The target was an ArnR1-like winged helix-turn-helix domain-containing protein from a Candidatus Bathyarchaeota archaeon.

Target sequence: MVRRAKRSRYDIYADVLDAIRRNAPCTLTRASYGARMPLDRAREVVRKLLGAGLIDVVLIGGRRHYVLTPRGAEFLELYRRLKALLAPIERSH

Starting minibinder: MARRRLSEREVERVIERAKRLARRGRLDEVIRALRRMQIPALLASIAEIGREGIPGFGDVEDALLDELMEEGRYPTEEDLRRARRIVRRLARRR

Folding the sequences together gives this model.
Amino acid sequence: MVRRAKRSRYDIYADVLDAIRRNAPCTLTRASYGARMPLDRAREVVRKLLGAGLIDVVLIGGRRHYVLTPRGAEFLELYRRLKALLAPIERSH
Amino acid sequence: MARRRLSEREVERVIERAKRLARRGRLDEVIRALRRMQIPALLASIAEIGREGIPGFGDVEDALLDELMEEGRYPTEEDLRRARRIVRRLARRR
């Protein structure tokens, strides 16, 4: 099986969640760097993760920082199993 | 919109219809056919149809998973267990 070169949607979510976990409490800029994506992309992903309840915001010195919720930590634990369930397909763009 | 709970026979029928649509390149119709399913059936359907290697289906998968995330939902451990049971059952019938 030949795998796609680019990250799938769930790979992207997992990368941002892992960056936030490693750097908690994590600013958007640190998440962007840690997940190897442009800031505008990281902002969009963070918005989706907040809406899904996988991360939360805390204010430190009036500035937004992100942390994983228990559900976000669970998603990271389950990520490999989700990927394995879906991985048999060969994706193309 | 509320997702429908379907029997496993109903899931199988939806999968077969979606495969026909996908083979004909009607990927937007595949998305519409699948989006109403409960998460375990949705994941099992994506996995089963994906086995066909149909060009462009990865975009269908991405779209459906994004819609789920935008609804504030995501698969849980129980959802994954149920999806795997459905996939195994479908494999026995192949």
């Amino acid at each position: 099986m030949v795998r796609r070169a680019k990250r799938s949607r769930y790979d992207i979510y997992a990368d941002v969640l892992d960056a936030i976990r490693r750097n908690a409490p994590c600013t958007l800029t640190r998440a962007s760097y840690g997940a190897r994506m442009p800031l505008d992309r990281a902002r969009e992903v963070v918005r989706k993760l907040l809406g899904a309840g996988l991360i939360d915001v805390v204010l430190i010195g009036g500035r937004r920082h992100y942390v994983l919720t228990p559900r976000g930590a669970e998603f990271l634990e389950l990520y490999r199993r989700l990927k394995a369930l879906l991985a048999p397909i060969e994706r193309s763009h | 919109m509320a997702r429908r709970r379907l029997s496993e026979r109903e899931v199988e029928r939806v999968i077969e219809r979606a495969k026909r649509l996908a083979r004909r390149g009607r990927l937007d119709e595949v998305i519409r056919a699948l989006r109403r399913m409960q998460i375990p059936a949705l994941l099992a359907s994506i996995a089963e149809i994906g086995r066909e290697g149909i060009p462009g289906f990865g975009d269908v998968e991405d779209a459906l998973l994004d819609e789920l995330m935008e609804e504030g939902r995501y698969p849980t451990e129980e959802d994954l267990r149920r999806a795997r049971r459905i996939v195994r059952r479908l494999a026995r019938r192949r």

All structures and changes in binding described here were computed, and none was confirmed by measurement.

The first step combined A47E and R84E, and the short version was worse predicted binding. Binder Ala47, on helix 3, had grazed target Leu85 and Leu86, while binder Arg84, on helix 5, had brushed target Arg81 and Leu85. The variant could not be placed reliably. Carboxylates may have been unwelcome beside those leucines, though the two effects could not be separated. The starting sequence remained the working design.

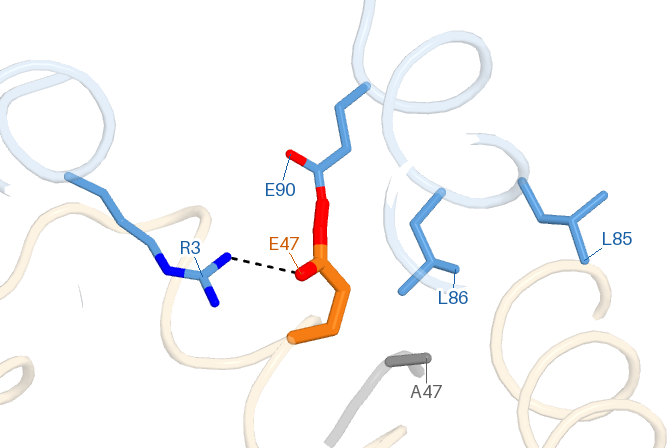
A47E near target Leu85 and Leu86, with the old side chain gray, the new one orange and the target's residues blue. Dashes in these pictures mark polar contacts in a single prediction; the description keeps to bonds found in a majority of the models.

With R4E, Y74W and E77N swapped in, the binder was predicted to bind more strongly, and all three were carried forward. In a binder loop, Tyr74 had rested against target Leu54 and Arg71, hydrogen bonding to the latter; the tryptophan instead lay against target Phe75, a natural partner for a broad aromatic ring. On helix 5, Asn77 stayed against target Leu78 and replaced the glutamate's salt bridge to target Arg81 with a hydrogen bond. Binder position 4 made no lasting contact either way. The aromatic pairing was a plausible contributor, but it was not tested alone.

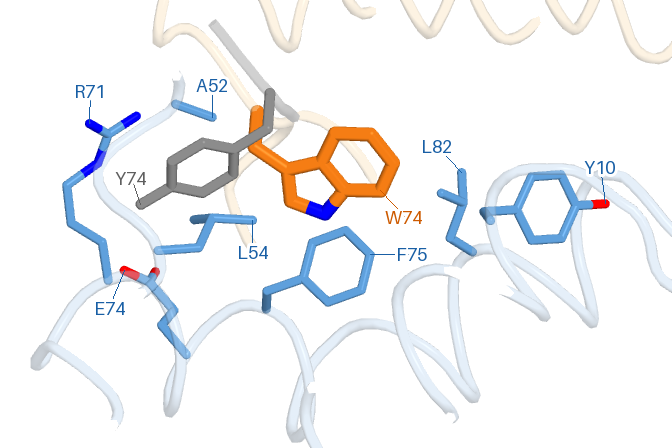
Y74W, with target residues including Tyr10, Leu54, Arg71 and Phe75.

Against the target, R84Q made for an essentially unchanged binder in the prediction, and it was not kept. Glutamine skimmed target Leu85 just as arginine had, suggesting that a positive charge here mattered little. A hydrogen bond from the backbone of binder Gly72 to target Arg71 disappeared without evident cost.

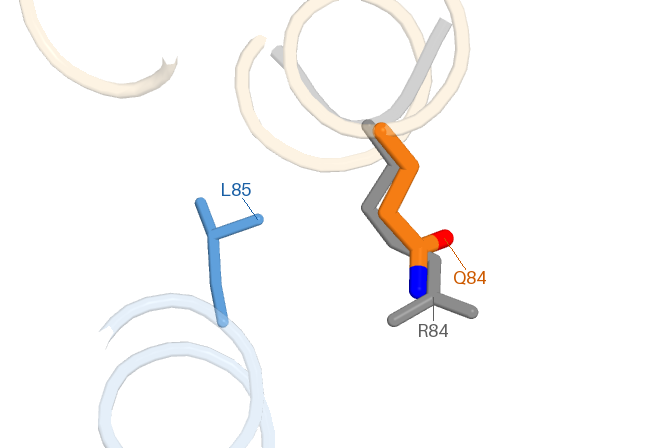
R84Q beside target Leu85.

For I46L with R73E, the predicted result was no real change in binding, so the working design stood. Binder Ile46, on helix 3, had packed against target Leu86, which the leucine only grazed. Loop position 73 lay at the fringe of target Arg71 with either charge. The binder shifted, losing the contact of its Leu43 with target Leu85 and the bond from its Gly72 to target Arg71, so this edge seemed to tolerate some loosening.

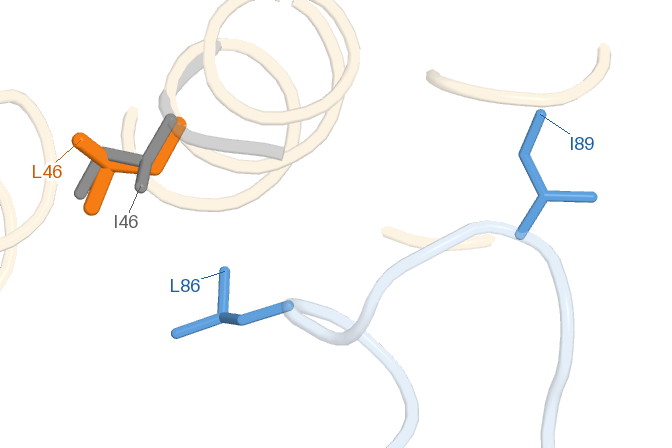
I46L with target Leu86 and Ile89.

Introducing L43Y, G56L and E61I left the binder far weaker by prediction, with no dependable placement, and the set was dropped. Binder Leu43, on helix 3, had nestled against target Leu82 and Leu85, where a larger, hydroxyl-bearing ring might fit poorly. Binder Glu61, on helix 4, had made a hydrogen bond to target Tyr10 that an isoleucine side chain could not supply. Binder Gly56 had no regular partner on the target, though replacing a loop glycine can strain a fold.

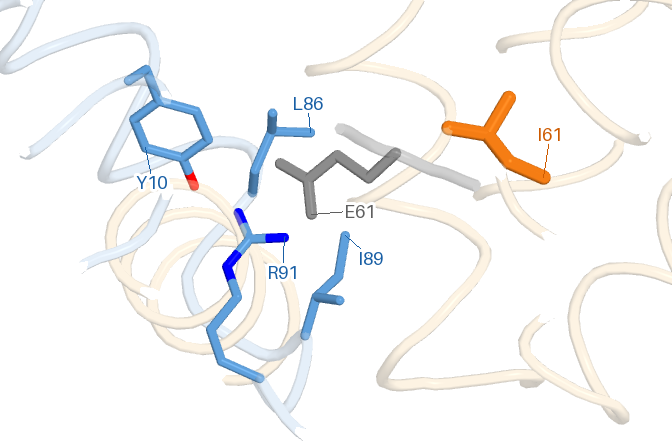
E61I laid onto the earlier design's pose, with target Tyr10, Leu86, Ile89 and Arg91.

L65F and W74R together made for a much worse predicted binder and were discarded. Binder Leu65, on helix 4, had packed against target Tyr10, and binder Trp74 against target Phe75. No convincing complex emerged. One substitution changed the shape of a hydrophobic contact and the other put a charge in place of an aromatic ring, so either could have been responsible.

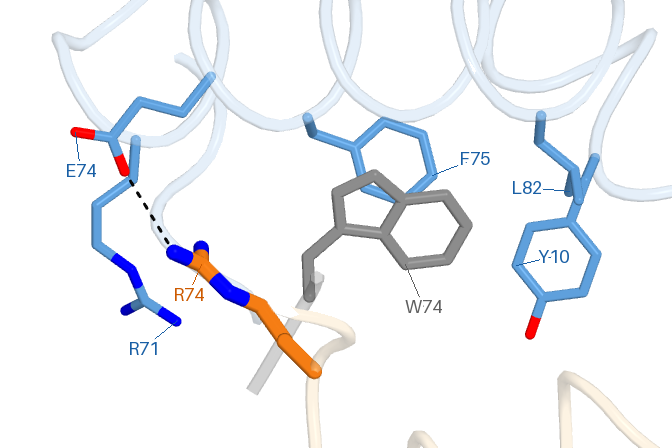
W74R, with target residues including Tyr10, Arg71 and Phe75.

The short version for N77Y with L80W was much worse computed binding, and neither was retained. On binder helix 5, Asn77 had touched target Leu78 and hydrogen bonded to target Arg81, while Leu80 had sat against target Arg81 and Leu82. The model found no trustworthy arrangement, perhaps because two large rings overfilled the space between the helices.

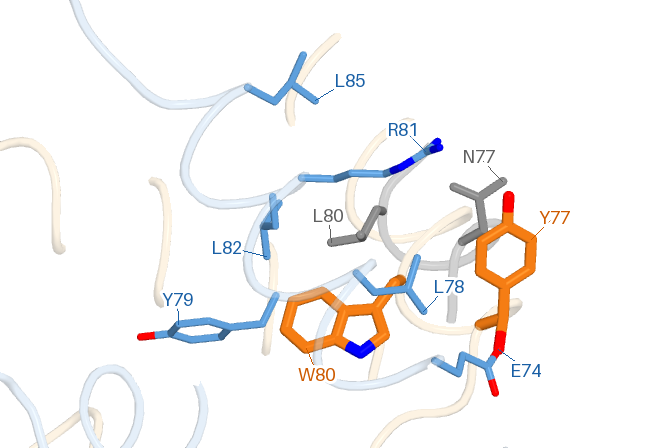
L80W and N77Y, with target residues including Leu78, Arg81, Leu82 and Leu85.

Once A47K was swapped in, the binder was expected to bind more tightly, and this became the working design. Where alanine had hardly reached the target, binder Lys47 lay along target Leu86 and hydrogen bonded to the backbone of target Leu85 and Ala87. Those residues lie where a helix ends, and exposed carbonyls at such sites suit an amino group, which probably explained the benefit of this lone substitution.

The binder also resettled: its Asp62 moved from target Arg9 to Ser8, its Leu65 reached target Leu82, and its Trp74 reached target Tyr10. Hydrogen bonds from binder Asp66 to target Tyr13 and from binder Gly72 to target Arg71 were lost.

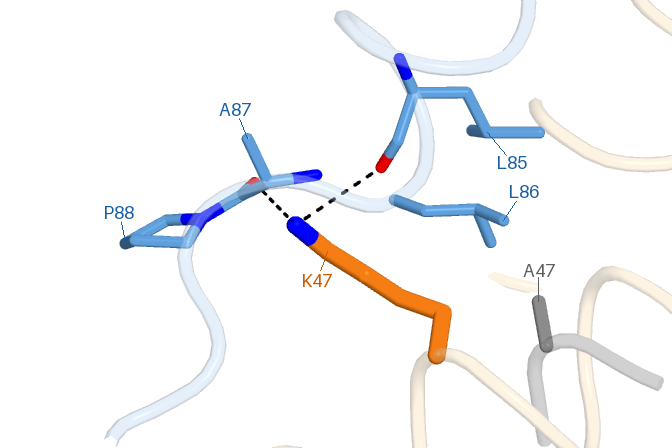
A47K with target Leu85, Leu86, Ala87 and Pro88.

Against the target, I46N and L80F made for a far poorer binder in the calculation, and they were set aside. Binder Ile46 had covered target Leu86, a surface ill suited to a polar amide, and binder Leu80 had fitted against target Arg81 and Leu82, where a ring would need more room. Without a credible model of the complex, both explanations remained guesses.

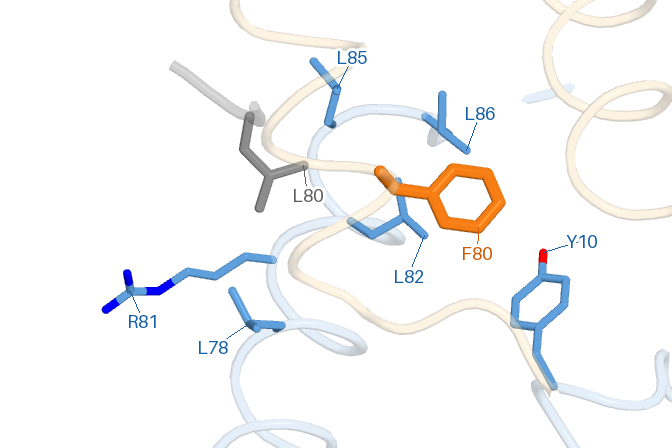
L80F laid onto the earlier design's pose, with target residues including Arg81, Leu82 and Leu85.

For D62N with L65G, both on binder helix 4, the prediction was much worse binding, and the working design stayed as it was. Asp62 had lain against target Ser8, and Leu65 had bridged target Tyr10 and Leu82. The variant had no well-defined position on the target. Glycine removes the hydrophobic side chain and tends to destabilize helices, making it the likelier culprit, although the asparagine could not be cleared.

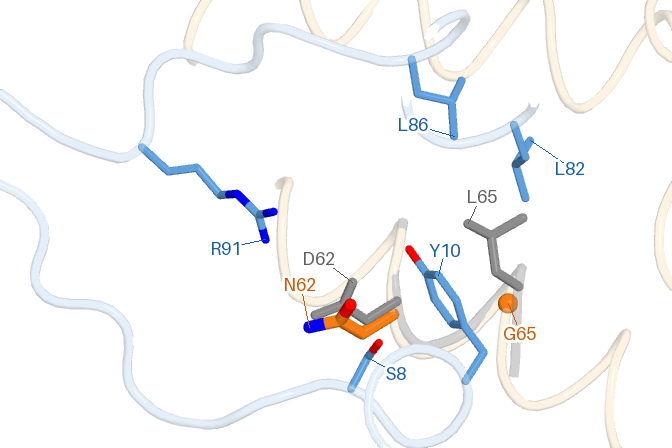
D62N and L65G laid onto the earlier design's pose, with target residues including Ser8, Tyr10 and Leu82.

With D66N and E70D in place, also on helix 4, the binder came out stronger in the prediction, and both were kept. Binder Asp66 had simply rested against target Arg9. Asparagine preserved that contact and added hydrogen bonds to target Ser8 and the backbone of target Tyr10. Binder Asp70 maintained the glutamate's salt bridge to target Arg9. An amide can both donate and accept hydrogen bonds, which may have suited the start of this target helix, though the credit belonged to the pair.

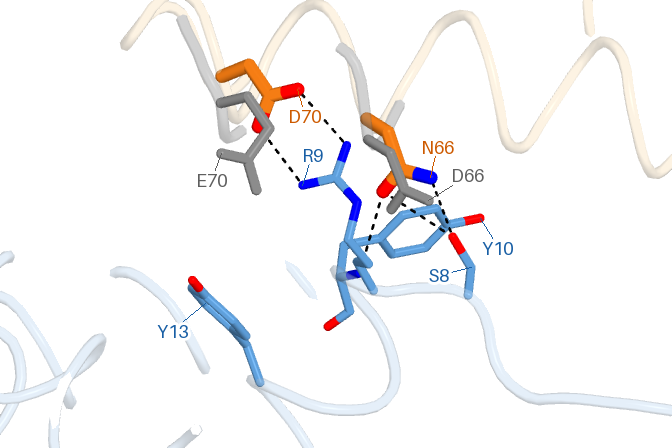
D66N and E70D with target Ser8, Arg9, Tyr10 and Tyr13.

N66E and W74V made for a far worse modelled binder and were not adopted. Binder Glu66 gave up the asparagine's hydrogen bonds, forming salt bridges to target Arg9 and Lys48 and a hydrogen bond to target Tyr13. Binder Trp74 had by now been lodged among target Tyr10, Phe75, Leu78, Tyr79 and Leu82, whereas valine reached only Leu54 and Phe75. Binder Leu65 also lost target Leu82, and binder Met69 and Asp70 lost target Arg9. The new charge pairs apparently could not make up for so much lost packing and bonding.

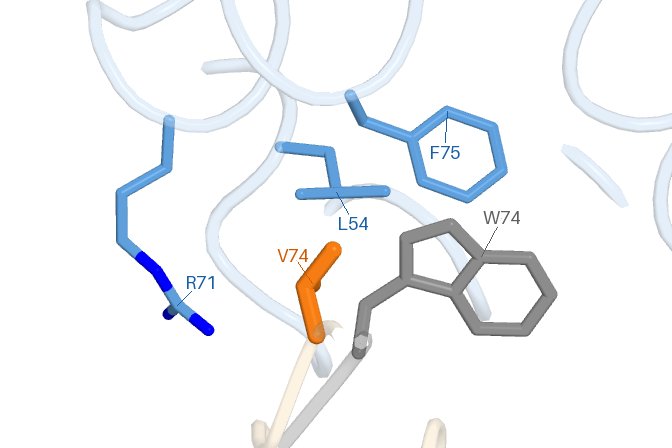
W74V, with the old binder laid onto the new pose beside target Leu54, Arg71 and Phe75.

The short version for K47A, N66D and N77D was that binding was predicted to be much weaker, so none was carried forward. Binder Ala47 still touched target Leu86 but could not bond to the nearby backbone, undoing an earlier gain. Binder Asp66 exchanged the asparagine's contacts for a hydrogen bond to target Tyr13 and a salt bridge to target Lys48. Binder Asp77 paired with target Arg81 and touched Leu78. As the binder shifted, its Leu80 gained target Leu78 and its Met69 lost target Arg9. Again, added salt bridges seemed a poor trade for hydrogen bonds to the target's backbone.

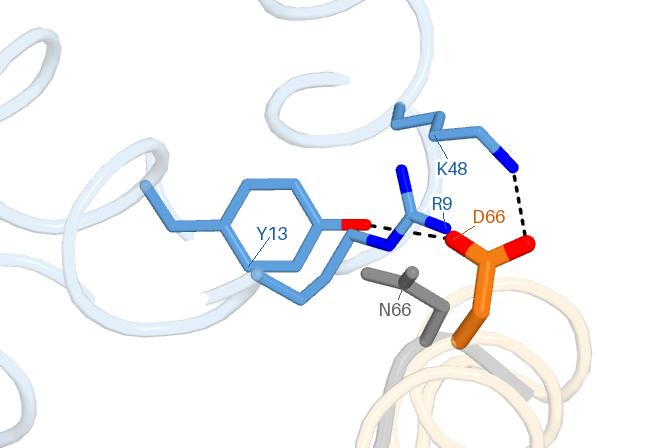
N66D, with the old binder laid onto the new pose beside target Arg9, Tyr13 and Lys48.

Swapping in L65Q, P75A and V87I gave a binder predicted to be far weaker, with no reliable docking, and the working design was unchanged. Binder Pro75, in a loop, had only brushed target Leu78, and binder Val87, on helix 5, had skimmed target Leu85. Binder Leu65 had been more closely engaged, so a polar glutamine against target Tyr10 and Leu82 was the most obvious liability, though losing the proline might also have loosened the loop.

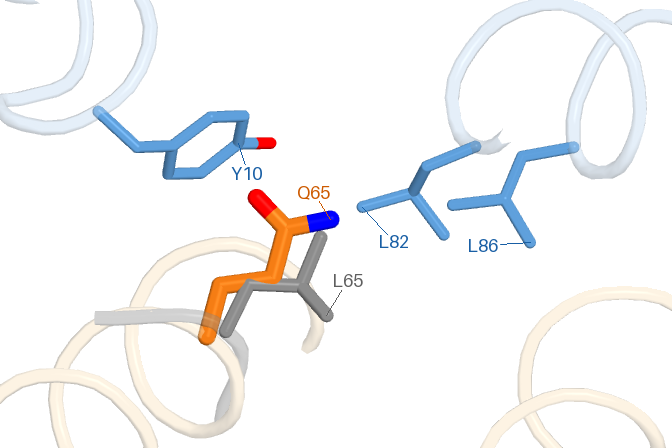
L65Q laid onto the earlier design's pose, with target Tyr10, Leu82 and Leu86.

Against the target, L65F, L80I and V87M made for much poorer computed binding, and they too were dropped. The binder adopted a different pose altogether. Its Phe65 lay on target Arg30 and Tyr33 instead of Tyr10 and Leu82, its Ile80 left target Arg81 and Leu82 to graze Arg22 and Arg36, and its Met87 had no consistent partner. Hydrophobicity alone was apparently insufficient, and the original site probably depended on side-chain shape.

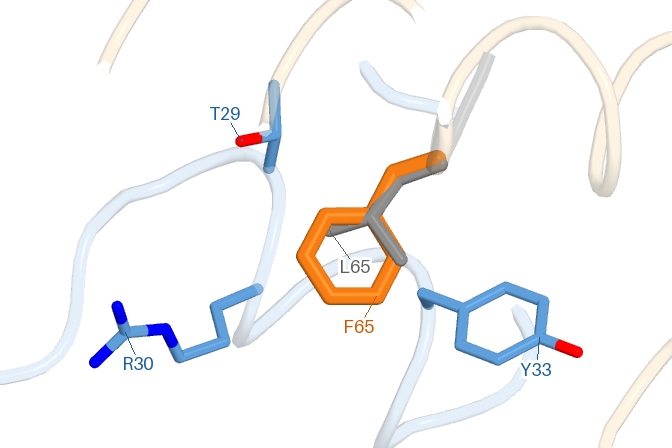
L65F, with the old binder laid onto the new pose beside target Thr29, Arg30 and Tyr33.

For W74D with N77K, binding was expected to be far worse, and the pair was rejected. No secure placement was found. Aspartate put a small, charged group where binder Trp74 had filled the hydrophobic pocket around target Phe75. Lysine replaced the hydrogen bond from binder Asn77 to target Arg81 with possible charge repulsion. Either could have disrupted the interface.

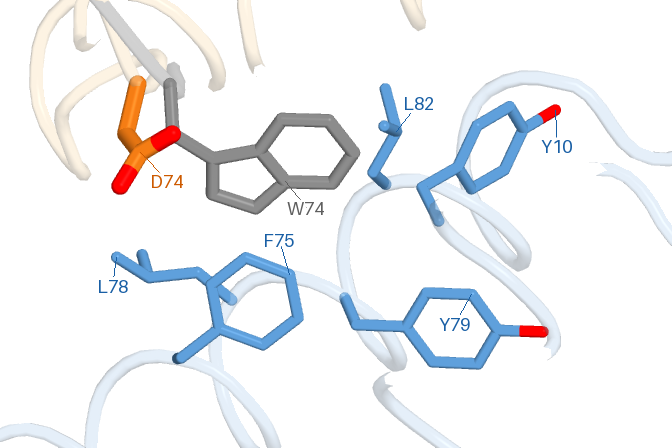
W74D laid onto the earlier design's pose, with target Tyr10, Phe75, Leu78, Tyr79 and Leu82.

With R24E and E61A swapped in, the binder was predicted to be stronger, and both entered the working design. Binder position 24, on helix 1, had no persistent target contact before or after. Binder Glu61 had been resting against target Leu86, and alanine gave up that contact. Binder Asp62 gained target Tyr10, while binder Asn66 lost its bond to target Ser8. Removing a carboxylate from beside a leucine may have helped, but the contacts offered no clear explanation.

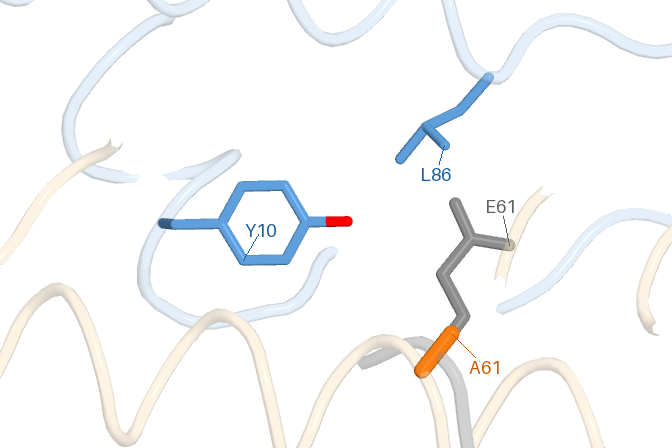
E61A with target Tyr10 and Leu86.

K47I and L80F made for a far worse binder in the prediction and were not kept. Binder Ile47 still touched target Leu85 but lost Leu86 and the lysine's hydrogen bonds to the target backbone. Binder Phe80 added target Leu85 to the leucine's contacts with Arg81 and Leu82. However, the binder shifted, its Leu43 leaving target Leu85 and its Trp74 leaving target Leu78. The ring's extra reach may have come at its neighbors' expense, although losing the lysine could have accounted for much of the decline.

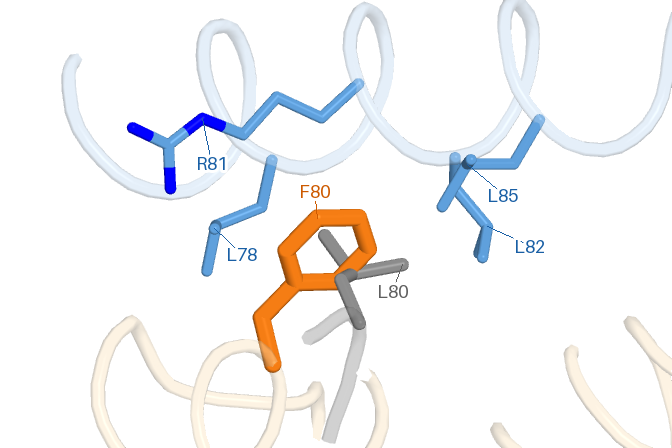
L80F with target Leu78, Arg81, Leu82 and Leu85.

The short version for I31E with Q38S was no predicted change in binding, and the working design was retained. Neither binder position 31, on helix 2, nor loop position 38 engaged the target consistently before or after, which fitted the neutral result.

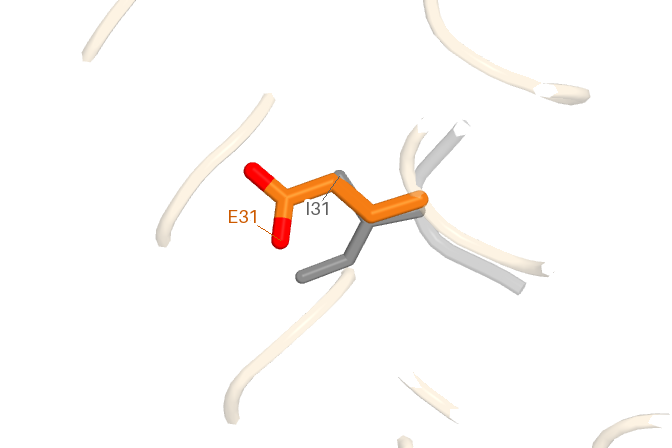
I31E, with no target residue close enough to be drawn.

The best design overall carried R4E, R24E, A47K, E61A, D66N, E70D, Y74W and E77N. It was predicted to bind far better than the starting sequence, through a confidently modelled interface.

Final minibinder: MARERLSEREVERVIERAKRLAREGRLDEVIRALRRMQIPALLASIKEIGREGIPGFGDVADALLNELMDEGRWPTNEDLRRARRIVRRLARRR

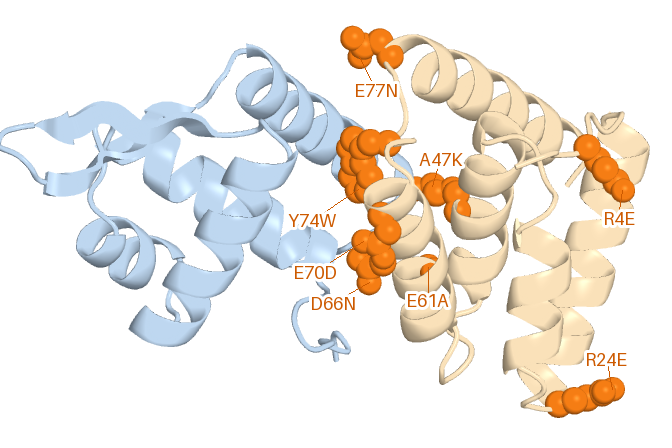
The whole final complex, with the target pale blue, the binder pale orange and the side chains that differ from the start shown as orange spheres.

The predictions favored a binder that covered the hydrophobic surface formed by target Tyr10 and the helix bearing Phe75 to Leu86 with closely fitting side chains. Binder Trp74 supplied a large aromatic ring among target Tyr10, Phe75, Leu78, Tyr79 and Leu82, with binder Met69 alongside on target Arg9, Tyr10, Tyr13 and Phe75. Leucines at binder positions 43, 65 and 80 converged on target Leu82, and position 46 accepted isoleucine or leucine beside target Leu86.

Around that core, the predictions favored well-placed polar groups: binder Lys47 bonding to the backbone of target Leu85 and Ala87, binder Asn66 to the backbone of target Tyr10, and binder Asn77 to target Arg81, with binder Asp70 pairing with target Arg9. Binder Asp62 hydrogen bonded to target Tyr10, albeit near the like charge of target Asp11. Binder Arg84 bonded to the backbone of target Arg81, though glutamine had served about as well earlier.

The predictions disfavored variants that replaced the binder's core leucines, put a small or charged residue at 74, removed Lys47 or traded Asn66 for an acid. Those changes always came with other substitutions, so their individual costs remained uncertain, but extra bulk or salt bridges did not rescue any variant that disturbed the core packing or the hydrogen bonds to the target's backbone.